Mutating a minibinder against a YdhG-like protein

The starting design was a 76-residue helical minibinder set against a YdhG-like domain-containing protein from Rhodobacterales. All structures here were modelled, and the effects on binding were predicted from those models, never measured.

Target sequence: MAISGVEQDAIIERLDGIIRQAVPEVETLPKYGGTLYTLRPSEKEGQFCGIFPYKDHVQIAFSNGTALEDPKRVLSGTGKFRRHINFSDLQAIPPETLAELIVDAVQYSRSQDAKLLKRDIGPAPHNGPLGRAKNAPF

Starting design: MIEITDADIDDLNNDGPFPFADRQEARDALLVVFSGDEAARARLAAERFDFDSPSMQEDMEEMKRRVLRNRARRAQ

Structure prediction before any mutation:
Amino acid sequence: MAISGVEQDAIIERLDGIIRQAVPEVETLPKYGGTLYTLRPSEKEGQFCGIFPYKDHVQIAFSNGTALEDPKRVLSGTGKFRRHINFSDLQAIPPETLAELIVDAVQYSRSQDAKLLKRDIGPAPHNGPLGRAKNAPF
Amino acid sequence: MIEITDADIDDLNNDGPFPFADRQEARDALLVVFSGDEAARARLAAERFDFDSPSMQEDMEEMKRRVLRNRARRAQ
């Protein structure tokens, strides 16, 4: 069942606020009927998530969601890299869980920039040991 | 003859933004941009894709170019 434009906007604003609080210097691109969130707008590796309004929900999607730790099992999707969460109710948004996912997604995106600058474009996605070493203390 | 393959979808997932919830949504989008498939267009519009919007048209033309570049690379 469709949600109203007012309900969509409220969810979008809440998700946008969580992203911007976690990543104050984030940049955005209006693309594909939604908003892409990026550390560097001209490079695909900078794009770490997006918000896409659907008829029945608002989706937040993580470009490399398979590389993120998801101990509460909130991520959905069957893609090779992409995972998402759908929200149809403002009160269902878990701000602390999302902030942790967003920080992890940003950290992963930054680790991919270093690899791209040093070496060729290995196809190697997903299960990056690099994230674990960088996440150990915190 | 232009068939949309799993490799086309996989390469889009690897080379840049992938704004589709699943493989069928991606396949429908490619059917629209390569063949003008009206049933796929209607299914996508029912979810969130407005192919009448100039910005969506521009984004989908870029997606078409990505598919063509990836096909050329695979043929090498």
């Amino acid at each position: 069942m469709a949600i109203s434009g007012v309900e969509q906007d409220a969810i979008i604003e809440r998700l946008d606020g969580i992203i911007r609080q976690a990543v104050p210097e984030v940049e955005t691109l209006p693309k594909y009927g939604g908003t892409l969130y990026t550390l560097r707008p001209s490079e695909k590796e900078g794009q770490f998530c997006g918000i896409f309004p659907y008829k029945d929900h608002v989706q937040i999607a993580f470009s490399n969601g398979t590389a993120l730790e998801d101990p509460k099992r909130v991520l959905s999707g069957t893609g090779k890299f992409r995972r998402h969460i759908n929200f149809s109710d403002l009160q269902a948004i878990p701000p602390e869980t999302l902030a942790e996912l967003i920080v992890d997604a940003v950290q992963y995106s930054r680790s991919q920039d270093a690899k791209l600058l040093k070496r060729d474009i290995g196809p190697a996605p997903h299960n990056g040991p690099l994230g674990r070493a960088k996440n150990a203390p915190f | 003859m232009i068939e949309i393959t799993d490799a086309d979808i996989d390469d889009l997932n690897n080379d840049g933004p992938f704004p589709f919830a699943d493989r069928q949504e991606a396949r429908d989008a490619l059917l629209v941009v390569f063949s003008g498939d009206e049933a796929a267009r209607a299914r996508l519009a029912a979810e969130r894709f407005d192919f009448d919007s100039p910005s969506m048209q521009e984004d989908m033309e870029e997606m078409k170019r990505r598919v063509l570049r990836n096909r050329a690379r695979r043929a090498q």

The loop after the binder's first helix lay across the target, with the backbone of F18 and F20 hydrogen bonding to target R82. Binder E25, E47 and R48 gathered around target Y54, while M56, D59 and M63 in the fourth helix met target Y32. Each mutant was compared with the working design, the best one up to that point.

1. Carrying N13F/P17G, the binder was predicted to be weaker than the starting design. F13 settled against target G79, but G17 gave up the proline's packing on target Y32 and L36, and binder F18 lost its backbone bond to target R82. Flexible glycine may have loosened the loop.

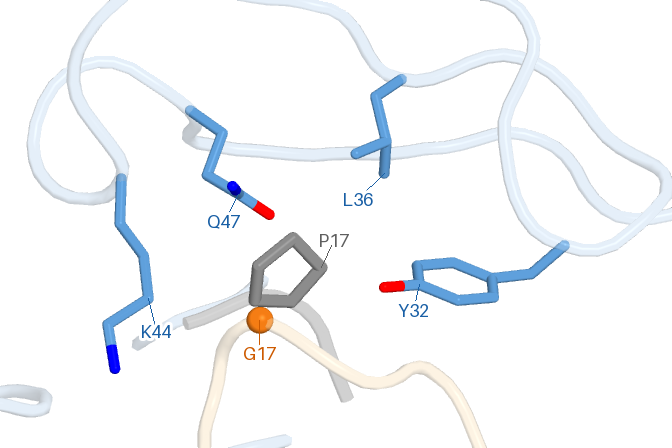
P17G beside target Y32, L36, K44 and Q47, with the old side chain gray, the new one orange and target residues blue. Dashes in these pictures mark polar contacts in a single prediction; the discussion ignores those that don't recur across predictions.

2. When M56R/M60L was applied, predicted binding fell sharply, and the mutant could not be placed reliably. M56 had packed on target Y32, which M60 only grazed. Arginine may suit that ring less well than methionine, especially with positively charged target K31 next door.

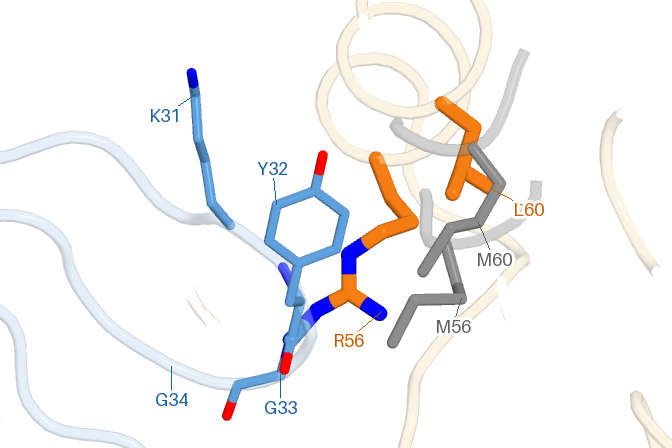
M56R/M60L near target K31, Y32 and G33.

3. For N14V/G16Q/A21F/A46Y, predicted affinity was far lower, with no dependable binding position. Of the original residues, only N14 had made a firm contact, on target F81. A phenylalanine at binder position 21 might have crowded target Y54, Q59 and R82, but any of the mutations could have been responsible.

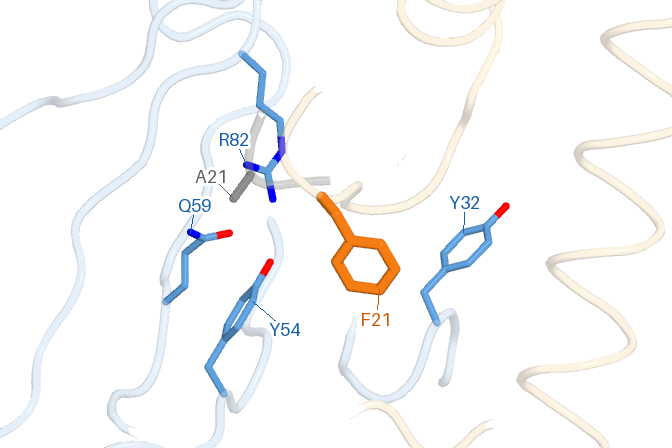
A21F, laid onto the earlier pose, near target Y54, Q59 and R82.

4. With F18H/R66Q installed, the binder was predicted to be much inferior, and its placement became uncertain. F18 had bonded to target R82 through its backbone, which histidine also has, and R66 had only brushed target Y32. These contacts did not explain the drop.

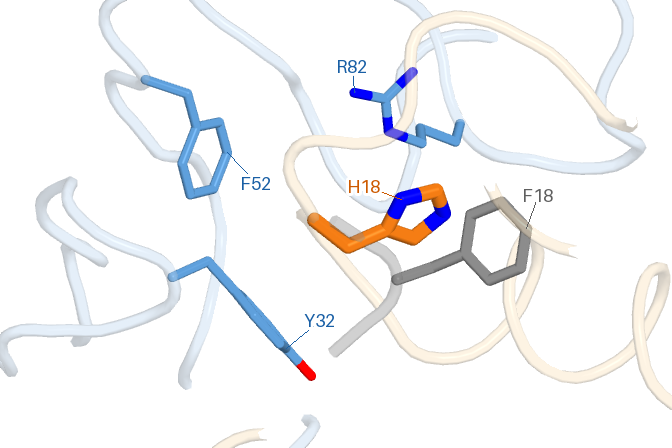
F18H beside target Y32, F52 and R82.

5. Carrying R48L/M56T, the binder was probably far weaker, and the modelled complex was unreliable. R48 had hydrogen bonded to the backbone of target Y32 while lying against target F52, P53 and Y54. Leucine has neither arginine's reach nor its polar tip, and threonine may have been too short to replace M56 on target Y32.

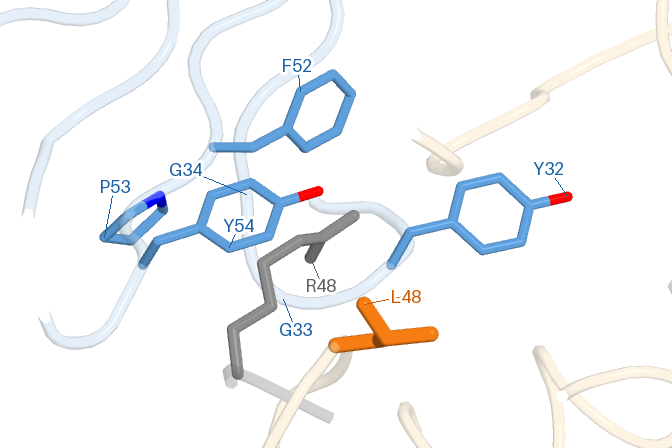
R48L, laid onto the earlier pose, among target Y32, F52, P53 and Y54.

6. When G16P/A45E was applied, predicted binding went up, and this became the working design. Where glycine had made little contact, P16 packed on target F81 and bonded through its backbone to target K44. Binder N13 also engaged target G79 and K80, although some packing on target F52 and P53 was lost. E45 made no lasting contact, so a loop stiffened by proline was a plausible but untested explanation.

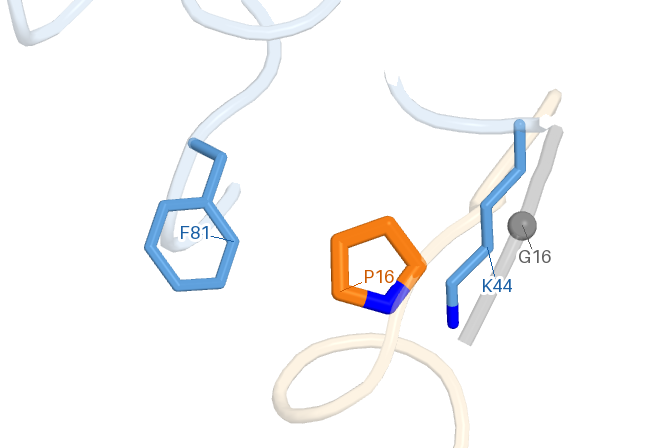
G16P beside target K44 and F81.

7. For N13F/D15W/A46Y/R48F, predicted affinity was far below the working design's, and no trustworthy pose emerged. Aromatic rings replaced D15, which had a salt bridge to target K44, and N13 and R48, which had hydrogen bonds to target K80, Y32 and Y54. The added bulk apparently could not make up for that polar chemistry.

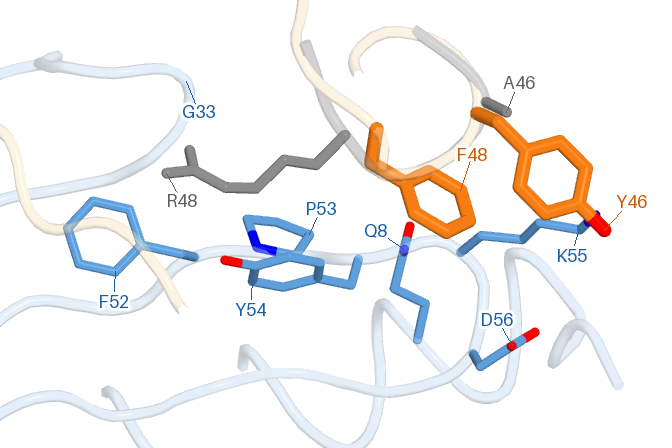
R48F/A46Y, laid onto the earlier pose, near target F52, P53, Y54 and K55.

8. With F20Y/R48H installed, the binder was expected to be much inferior, and it found no convincing position. Histidine can hydrogen bond, but may have been too short to connect target Y32 and Y54 as R48 had. Tyrosine could in principle have kept F20's backbone bond to target R82.

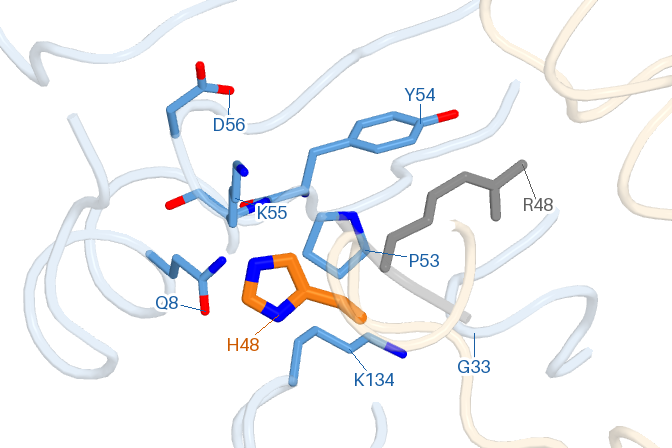
R48H near target G33, P53, Y54 and K55.

9. Carrying P19S/A21V, the binder was predicted to be far weaker, with its pose in doubt. P19 had rested on target Y32, and proline rings pack well against aromatic ones. Serine would offer less surface and rigidity, while branched valine might fit poorly where A21 had skimmed target Y54, Q59, R82 and H84.

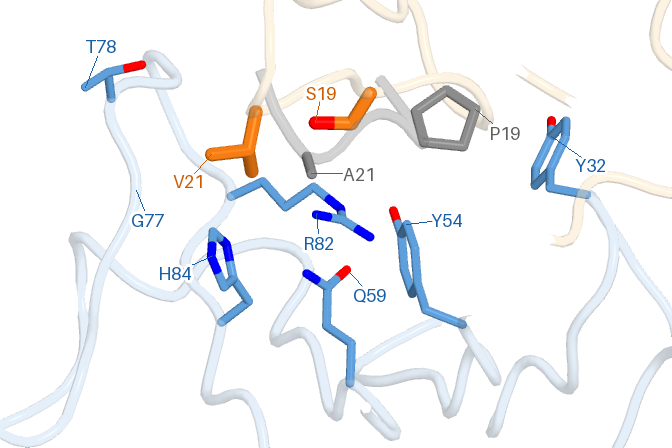
P19S/A21V, laid onto the earlier pose, near target Y32, Y54, Q59 and R82.

10. When D15W/P16F/E25Y/M56V was applied, predicted binding dropped steeply. The binder shifted, losing D15's salt bridge to target K44, P16's packing on target F81, E25's hydrogen bond to target Y54 and N13's hold on target G79 and K80. V56 still reached target Y32 and F16 gained a backbone bond to target R82, but these evidently did not compensate.

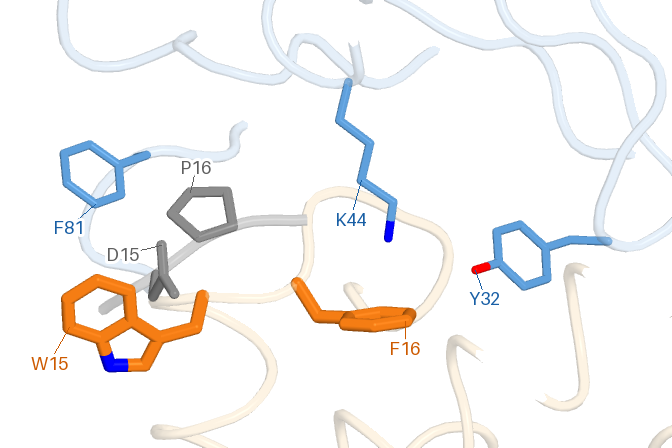
P16F/D15W near target Y32, K44 and F81.

11. For N13L/P16Y, predicted affinity was much lower. L13 left target G79 and K80, and Y16 lay against target L36, Q47 and S63 instead of F81. The pose moved, breaking the links from binder D15 to target K44 and from binder F20 to target R82. A large ring at position 16 again seemed to displace the loop.

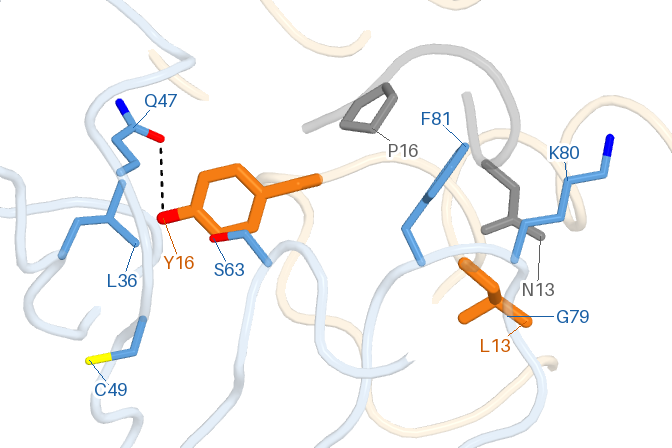
P16Y/N13L near target L36, Q47, S63, K80 and F81.

12. With N13F/P17G/F18S/A21S installed, the binder was predicted to be superior, and it became the working design. F13 packed on target T78 and G79, S18 kept the backbone bond to target R82, and S21 hydrogen bonded to target Y54 and Q59. Binder E45 gained a backbone bond to target K55, while P16 lost its bond to target K44. N13F/P17G had fared worse in mutant 1, so its effect apparently depended on its neighbors, perhaps P16 or S18.

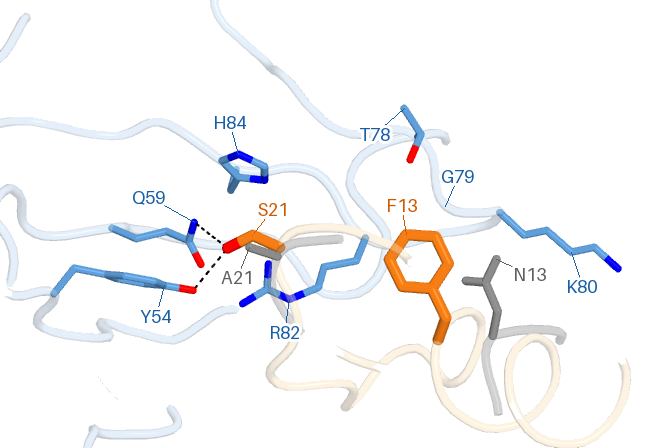
N13F/A21S near target Y54, Q59, T78 and G79.

13. Carrying M56Y/D59R, the binder was probably far weaker, and it could not be positioned with confidence. D59 had formed a salt bridge with target K31 and a hydrogen bond to the backbone of target Y32. Arginine would turn that attraction into repulsion, and a rigid tyrosine might not fit against target Y32 as M56 had.

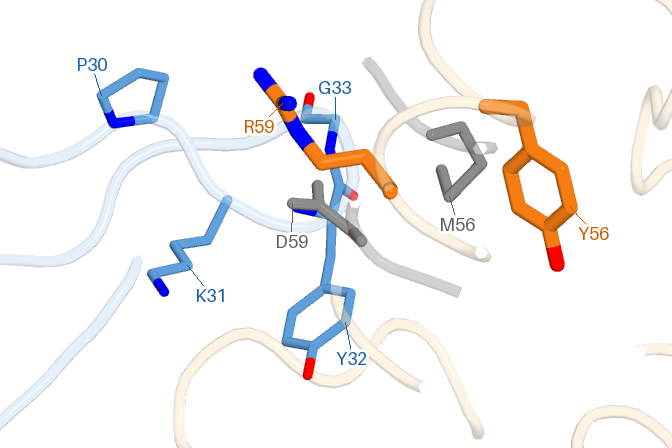
D59R/M56Y beside target K31 and Y32.

14. When E25L/E47R/D59E/M63F was applied, predicted binding fell a long way. L25 could not hydrogen bond to target Y54, and E59 lost the salt bridge to target K31 despite keeping its charge. Binder F20's bond to target R82 also went. R47 kept its backbone pairing with target K55 and F63 added packing on target Y32, but the polar losses seemed to matter more.

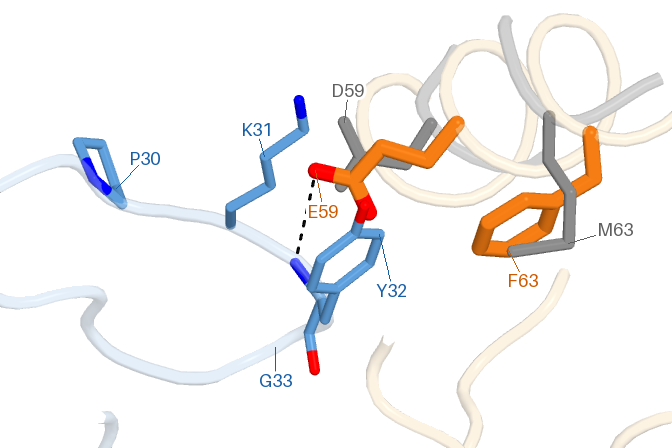
D59E/M63F beside target K31 and Y32.

15. For F20L/S21V/E45K/R48Y, predicted affinity was far lower. L20 and K45 preserved their backbone bonds, but V21 traded hydrogen bonds to target Y54 and Q59 for packing on target H84. Y48 held target Y54 while letting go of Y32, F52 and P53, again suggesting that arginine's reach mattered. Binder E25 also lost its bond to target Y54.

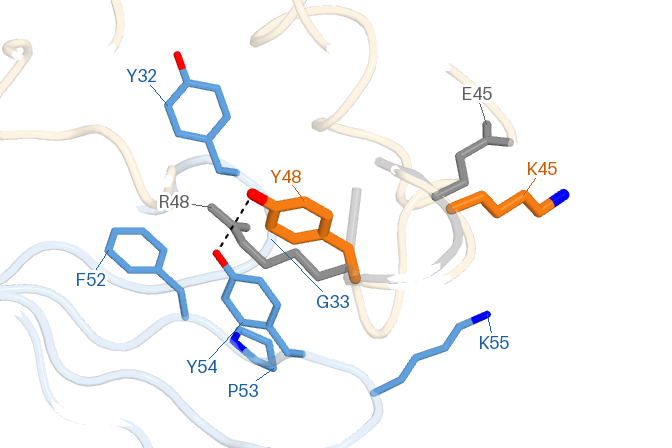
R48Y/E45K near target Y32, F52, Y54 and K55.

16. With D15T/S21A installed, the binder was predicted to be roughly equivalent, and the working design stayed. The salt bridge from D15 to target K44 disappeared, as did the hydrogen bonds from S21 to target Y54 and Q59, while binder E25 regained packing on target Y54. Either those bonds were worth little or the changes offset each other.

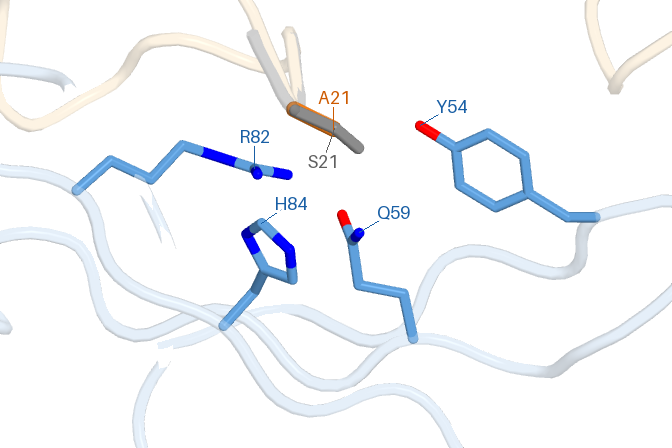
S21A among target Y54, Q59, R82 and H84.

17. Carrying S21A/R66E, the binder was predicted to be stronger, and it replaced the working design. The serine's hydrogen bonds again went and binder E25 again packed on target Y54, but this time D15 remained. E66 had no steady contact, though its negative charge may have suited this lysine-rich face. Neither mutation was tested alone.

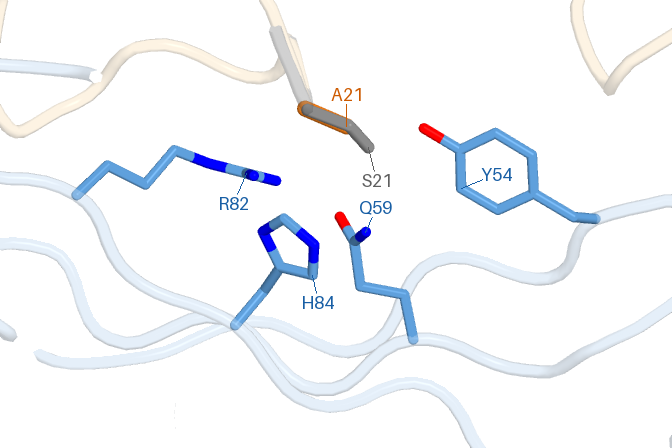
S21A beside target Y54, Q59, R82 and H84.

The best design overall was mutant 17, which differed from the start by N13F/G16P/P17G/F18S/A45E/R66E. It was predicted to bind far better than the starting design, through a confidently modelled interface.

Final design: MIEITDADIDDLFNDPGSPFADRQEARDALLVVFSGDEAARARLEAERFDFDSPSMQEDMEEMKREVLRNRARRAQ

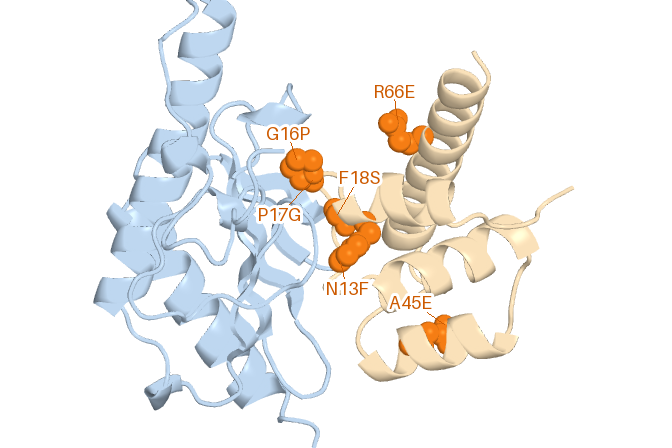
The final complex, with the target pale blue, the binder pale orange and side chains that differ from the start as orange spheres.

So what did this target want? The predictions favored a binder loop whose backbone at positions 18 to 20 bonded to target R82, with P16 on target F81, P19 on target Y32 and a small alanine or serine at 21. F13 on target T78 and G79 was favored only alongside other loop changes.

Elsewhere, the predictions favored a long, hydrogen-bonding R48 spanning target Y32 and Y54, a flexible, hydrophobic M56 on target Y32, E25 bonded to target Y54, and backbone bonds from positions 45 and 47 to target K55. Acidic D59 and E62 suited target K31, as D15 suited target K44, though that last pairing may have been dispensable.

The changes to avoid were large rings at binder position 16, anything bulkier than serine at 21, and replacements of E25, R48, M56 or D59. Every mutant with one of these was predicted to bind far worse, although each carried other mutations that could share the blame.